# Shaping a minibinder for an AraC/XylS-type domain

The target is a bacterial protein containing an AraC/XylS-type helix-turn-helix domain. The site is a mostly helical surface with adjoining loops, faced by a 66-residue minibinder.

Target sequence: MLSPDTHIQKGFNKEQFEELCAWIDEHIQEKIGWSELMNESGFDHLSIQSSFAKYKSTTPMTWIRKRREDFRALRSQSESSVKFQSLLAK

Starting binder: SSYNLSEEEAKNIVRVNIKVLKENIGKDIDEFKLLVKEFKKRRKKYPKFYKELKKTLEEFEKLLSQ

Backbone model:
């Protein structure tokens, strides 16, 4: 919860946007819909849309789909790396 | 709905959502409809953007019904 004293809501600043993107990555294996995005960020639908349009040039749902694809690719690489590291530890 | 969406922010939201709808060949039409509803609520403030979104939705519904 951010301080209530700092009070003109203009939509996301870059730090808040980056925090939401980090949260998305941490929860990428779970369902992320609009309820989850609004609850986590504290911002409404149009503010979140505006932030993704500004910083990523896409929609939040398209970004989430892309990140899921990215994490699937990374998991395949990580599983190969873990197998290699297991062999070295012997 | 109490926060101030600037003209430039509205333009960016509309442009990006139309772009995504076209790139995904209507896959996101249900998400696009949600945006149309948001701008319908605000059509007195953003009548041009609402008309653009509504026209775009109608074009895609027509294409998808062919």
């Amino acid at each position: 919860m951010l301080s209530p004293d700092t009070h003109i809501q203009k939509g996301f600043n870059k730090e808040q946007f980056e925090e939401l993107c980090a949260w998305i990555d941490e929860h990428i294996q779970e369902k992320i819909g609009w309820s989850e995005l609004m609850n986590e960020s504290g911002f409404d639908h149009l503010s979140i849309q505006s932030s993704f349009a500004k910083y990523k040039s896409t929609t939040p749902m398209t970004w989430i789909r892309k990140r899921r694809e990215d994490f699937r690719a990374l998991r395949s690489q990580s599983e190969s790396s873990v197998k290699f590291q297991s062999l070295l530890a012997k | 709905s109490s926060y101030n969406l600037s003209e430039e922010e509205a333009k960016n939201i509309v442009r990006v959502n139309i772009k995504v709808l076209k790139e995904n060949i209507g896959k996101d039409i249900d998400e696009f409809k949600l945006l149309v509803k948001e701008f319908k609520k605000r059509r007195k403030k953003y009548p041009k953007f609402y008309k653009e979104l509504k026209k775009t939705l109608e074009e895609f519904e027509k294409l998808l019904s062919q």

None of these binders has been made or tested, so all structures and binding effects are predictions. Each variant edits the binder and is compared with the running best, which changes only when edits are carried forward.

## Where the binder's helices meet the target

What does tyrosine in place of Leu35, in the second helix, do?

Result: The variant ranks far worse. Leucine only grazes target His45, Leu46 and Gln49, and with tyrosine the binder cannot be placed reliably. Leucine may suit the local packing in a way the bulkier, more polar ring does not.

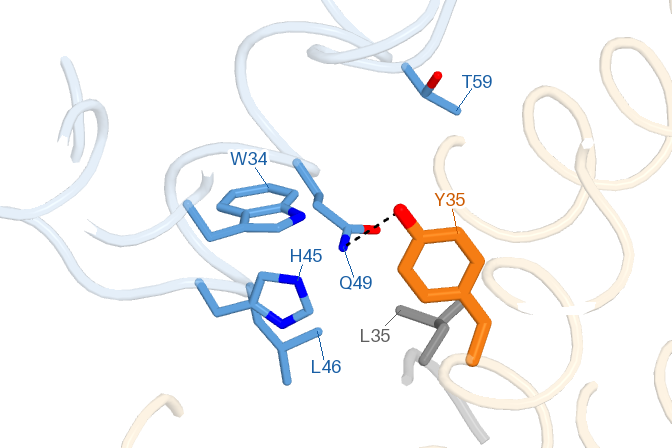
Tyrosine (orange) in place of Leu35 (gray), with target Trp34, His45, Leu46 and Gln49 (blue). In every panel, a dashed line is a polar contact in that particular model; the discussion ignores those that don't recur across predictions.

How do aspartate in place of Glu9 and phenylalanine in place of Asp28 fare together?

Result: Predicted binding is reduced. Glu9, in the first helix, brushes target Ser50, while Asp28, in the second, forms a salt bridge with target Arg65. The variant's pose is uncertain. Losing the charge pair is a plausible cause, but either edit could contribute.

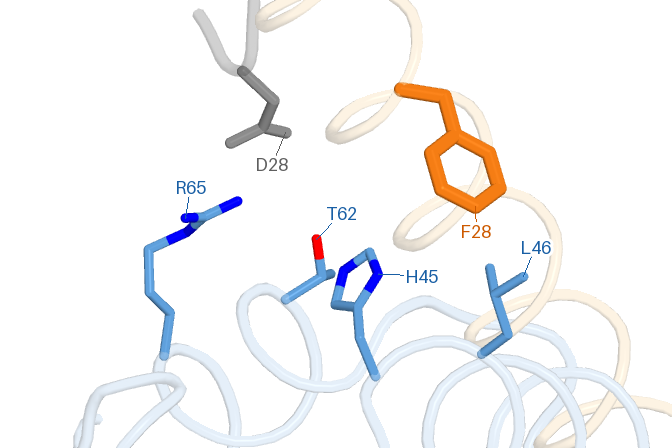
Phenylalanine in place of Asp28, overlaid on the earlier pose near target Thr62 and Arg65.

What follows from glutamate in place of Val16, in the first helix?

Result: The modelled interface deteriorates sharply. Valine rests against target Ala53, Ser57 and Thr58, whereas glutamate yields no dependable pose. This uncharged patch probably cannot compensate for burying a carboxylate.

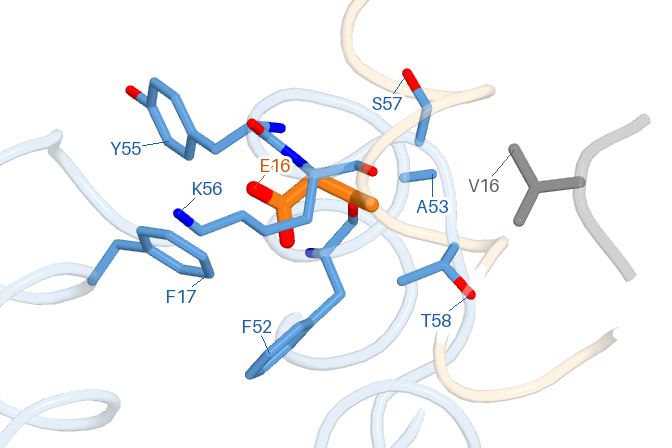
Glutamate in place of Val16, overlaid on the earlier pose near target Ala53, Ser57 and Thr58.

What about alanine in place of Asp28?

Result: The edit is predicted to destabilize the complex. Alanine cannot pair with target Arg65, and the binder's placement becomes uncertain. As the only edit, it points more directly to the value of that salt bridge.

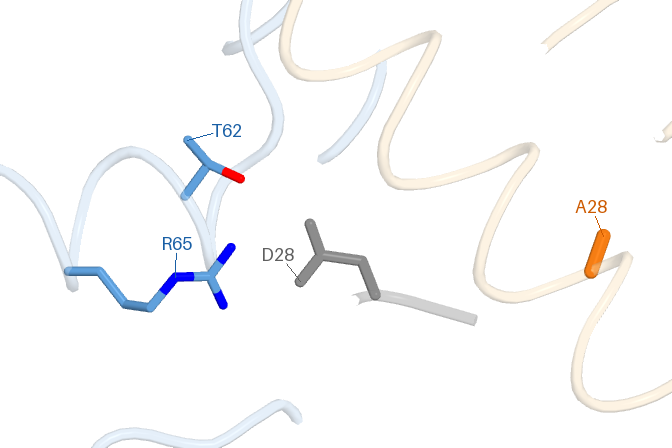
Alanine in place of Asp28, overlaid on the earlier pose near target Thr62 and Arg65.

How does the design respond to aspartate in place of Glu31 and serine in place of Glu38, both in the second helix?

Result: The modelled interface improves, and both edits are carried forward. Asp31 retains the hydrogen bond to target Trp34 and the contact with target Met61. Ser38 still touches target Leu46 and trades packing against target His45 for a hydrogen bond. Binder Leu34 also reaches target Trp34. This variant cannot tell us which edit helps.

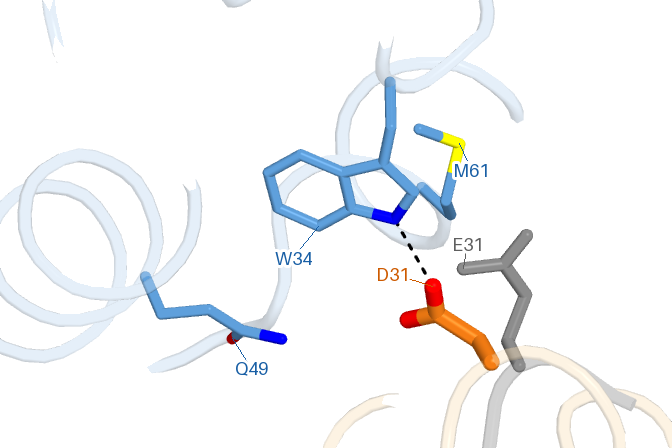
Aspartate in place of Glu31, with target Trp34, Gln49 and Met61.

## Around target Gln49 and its neighbors

What is the effect of glutamate in place of Leu35?

Result: It ranks worse. Where leucine makes only glancing contact, glutamate packs against and hydrogen-bonds to target His45 and Gln49. Binder Tyr3 and Glu9 also gain contacts with target Leu46 and Ser50, respectively. These gains do not explain the outcome; the cost of removing water from a charged group may outweigh them.

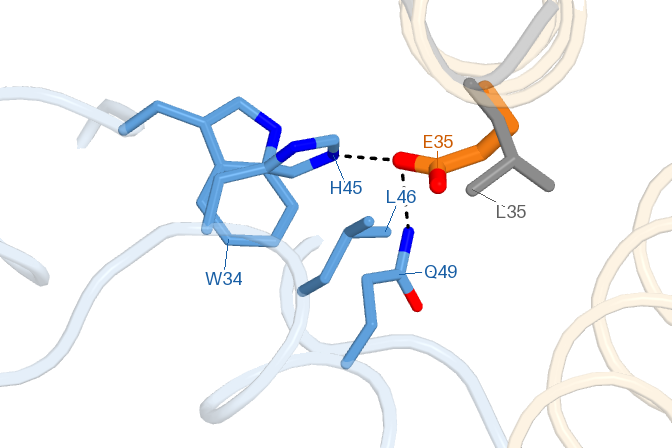
Glutamate in place of Leu35, with target His45, Leu46 and Gln49.

What comes of isoleucine in place of Ser1 together with leucine in place of Val16?

Result: The pair is predicted to be damaging. Neither residue at the binder's tip touches the target consistently. Leu16 covers the same patch as valine, but binder Lys19 loses its hydrogen bond to the backbone of target Ser57. The larger leucine may shift the helix, though the edits are not separated.

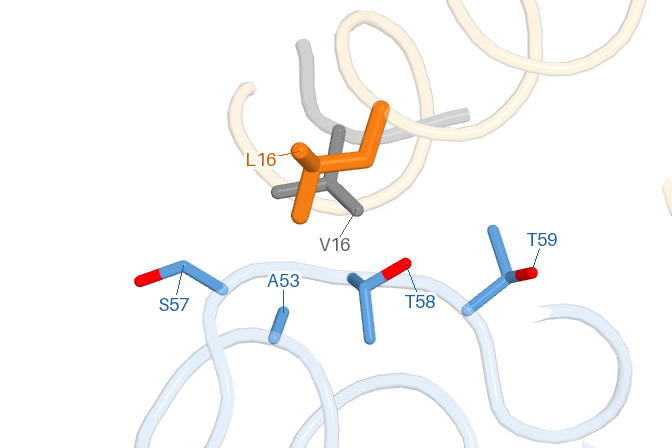
Leucine in place of Val16, with target Ala53, Ser57 and Thr58.

How does glutamine in place of Leu35 compare?

Result: Predicted binding is greatly reduced. Leucine's light contacts give way to an uncertain pose. Glutamine is neutral, so charge alone cannot explain this position. Taken with tyrosine and glutamate, it suggests a need for an aliphatic side chain, perhaps to support the binder's own fold.

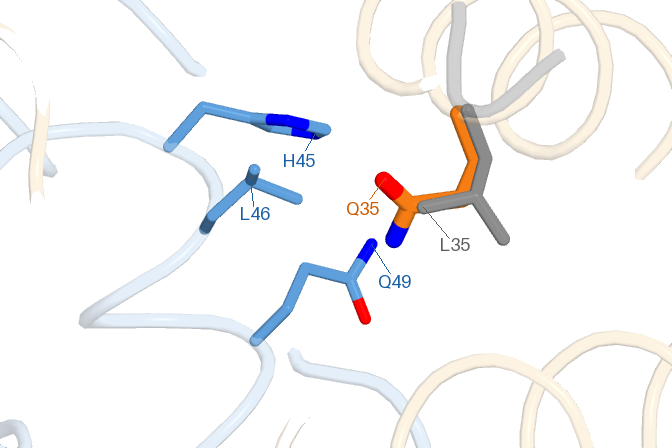
Glutamine in place of Leu35, with target His45, Leu46 and Gln49.

What happens with lysine in place of Asn17, in the first helix?

Result: This is predicted to destabilize the complex severely. Asparagine hydrogen-bonds to target Gln49, while lysine leaves no trustworthy pose. A charged group seems a poor substitute for the neutral amide.

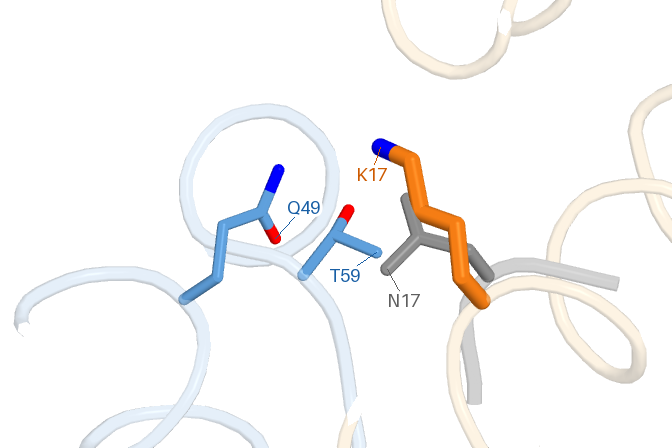
Lysine in place of Asn17, with target Gln49 and Thr59.

What does glutamate in place of Ser38, restoring the starting residue, do?

Result: Predicted binding is improved, and the edit joins the running best. Glutamate keeps the contact with target Leu46 but lacks serine's hydrogen bond to target His45. Binder Leu34 leaves target Trp34 and His45, while binder Tyr3 settles against target Gln9, Lys10 and Gly11. Glutamate's stronger preference for helices may contribute. The earlier paired gain now looks more likely to come from Asp31.

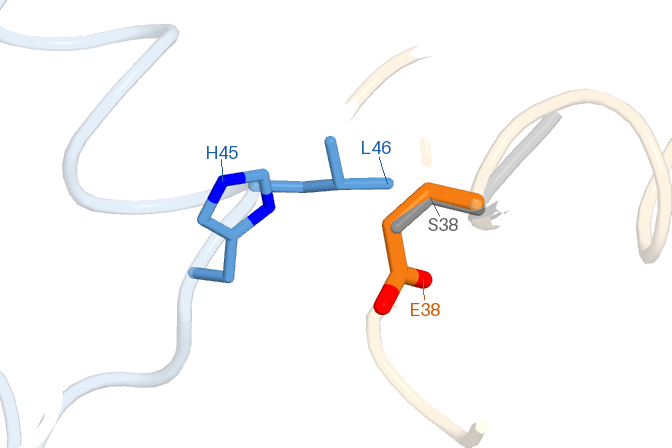
Glutamate in place of Ser38, with target His45 and Leu46.

## Around target Trp34, Thr59 and Thr62

How does alanine in place of Val20, in the first helix, fare?

Result: The variant ranks better and becomes the running best. Valine lies against target Thr58, Thr59 and Thr62, whereas alanine only skims the latter two. Binder Lys19 also loses its bond to target Ser57, so that bond appears dispensable. These losses do not explain the gain, although a smaller side chain might ease crowding.

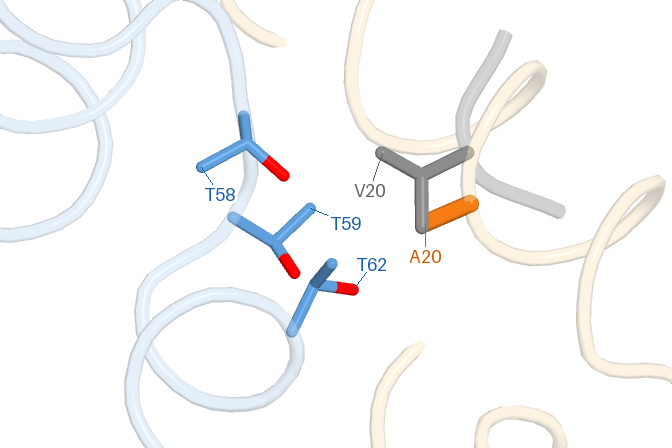
Alanine in place of Val20, with target Thr58, Thr59 and Thr62.

What about glutamate in place of Asp31, another return to the starting residue?

Result: The modelled interface deteriorates. In the running best, aspartate only grazes target Trp34 and Met61; glutamate hydrogen-bonds to the first and packs against the second. Binder Ser1 gains a hydrogen bond to target Asp44, while binder Glu9 loses its bond and packing with target Ser50. The local contacts do not account for the preference for aspartate.

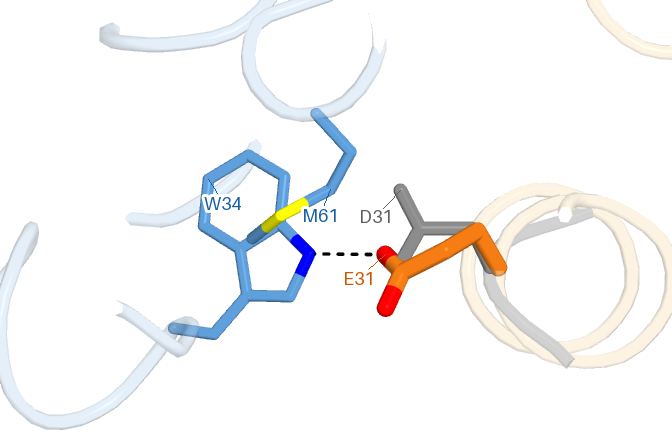
Glutamate in place of Asp31, with target Trp34 and Met61.

What is the effect of aspartate in place of Asn17?

Result: The edit is predicted to be highly damaging. Both residues hydrogen-bond to target Gln49 and touch target Thr59, so the contacts offer no explanation. Since lysine also ranks far worse, this spot probably disfavors a charge of either sign.

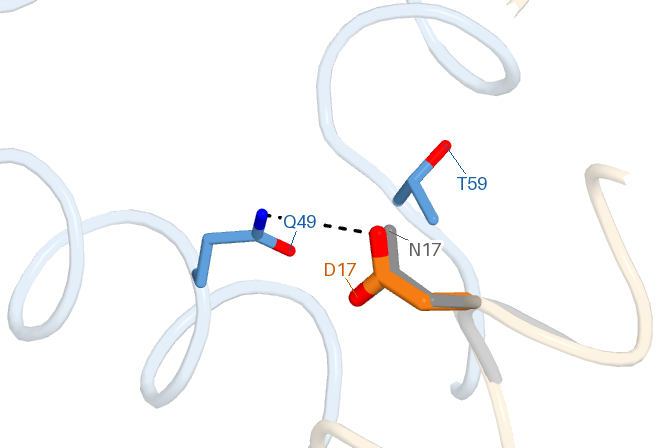
Aspartate in place of Asn17, with target Gln49 and Thr59.

## The binder's connecting loop and the helices beyond

What follows from glycine in place of Ile25, between the first two helices?

Result: It is predicted to be advantageous and is carried forward. Neither residue makes lasting contact with the target, yet binder Asn24 gains a hydrogen bond to target Thr62, and binder Leu5 gains packing against target Leu46. Glycine permits unusual backbone angles, which may let the turn position its neighbors better.

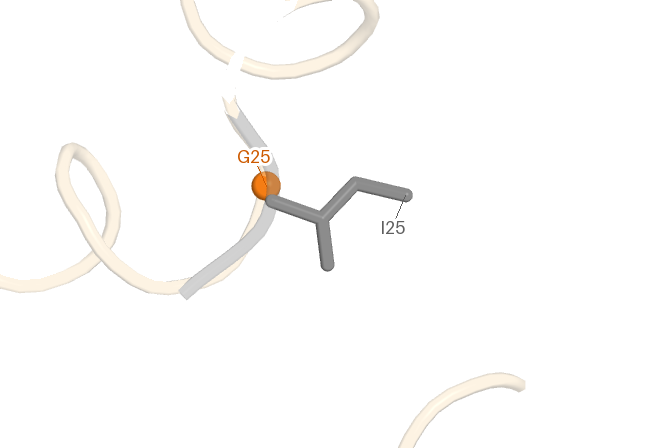
Glycine in place of Ile25, with no target residue near enough to show.

How does tyrosine in place of Asp31 compare?

Result: The edit is predicted to be tolerated, ranking about the same, and is not kept. The ring lies against target Trp34 and Met61, but aspartate's hydrogen bond to that tryptophan disappears, as does the bond from binder Asn24 to target Thr62. Aromatic packing may offset these losses.

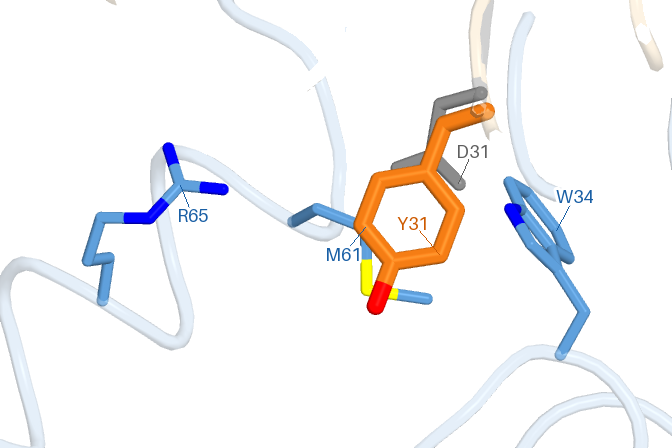
Tyrosine in place of Asp31, with target Trp34, Met61 and Arg65.

What does lysine in place of Ser65, in the third helix, do?

Result: Predicted binding is essentially unchanged, and serine stays. Neither side chain engages the target steadily, which probably explains the indifference.

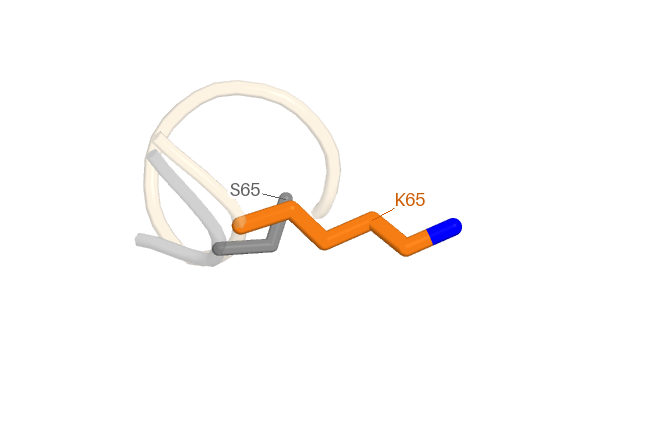
Lysine in place of Ser65, with no target residue near enough to show.

## What the target's surface asks of a binder

The best design overall carries alanine in place of Val20, glycine in place of Ile25 and aspartate in place of Glu31. It ranks far better than the start, and its interface is predicted with confidence.

Final binder: SSYNLSEEEAKNIVRVNIKALKENGGKDIDDFKLLVKEFKKRRKKYPKFYKELKKTLEEFEKLLSQ

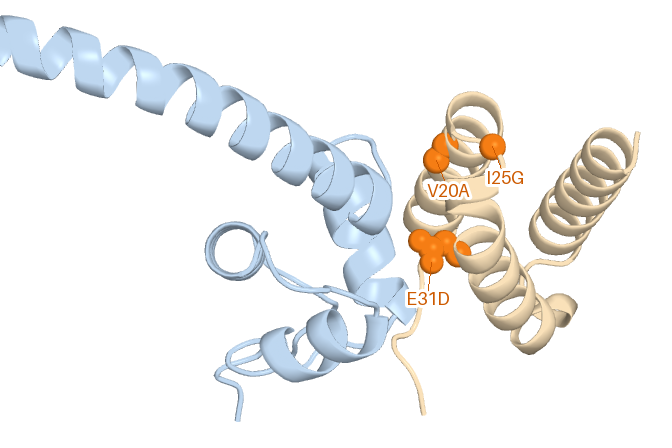
The final complex, with the target pale blue, the binder pale orange and side chains that differ from the start as orange spheres.

On the binder's first helix, the predictions favor a compact hydrophobic Val16 against target Ala53, Ser57 and Thr58, a neutral Asn17 bonded to target Gln49, and a small residue at position 20. Glycine suits the following turn. On the second helix, they favor Asp28 paired with target Arg65, aspartate or tyrosine at 31 beside target Trp34 and Met61, leucine at 35, and glutamate over serine at 38, against target His45 and Leu46. Further packing comes from unedited positions, including binder Leu5 and Arg42 on target Leu46, and binder Ile13 on target Gln49 and Ser50.

The predictions argue against giving the binder glutamate at 16 or 31, either charge at 17, a nonpolar residue at 28, or tyrosine, glutamate or glutamine at 35. Extra contacts alone are no guarantee of a better modelled interface.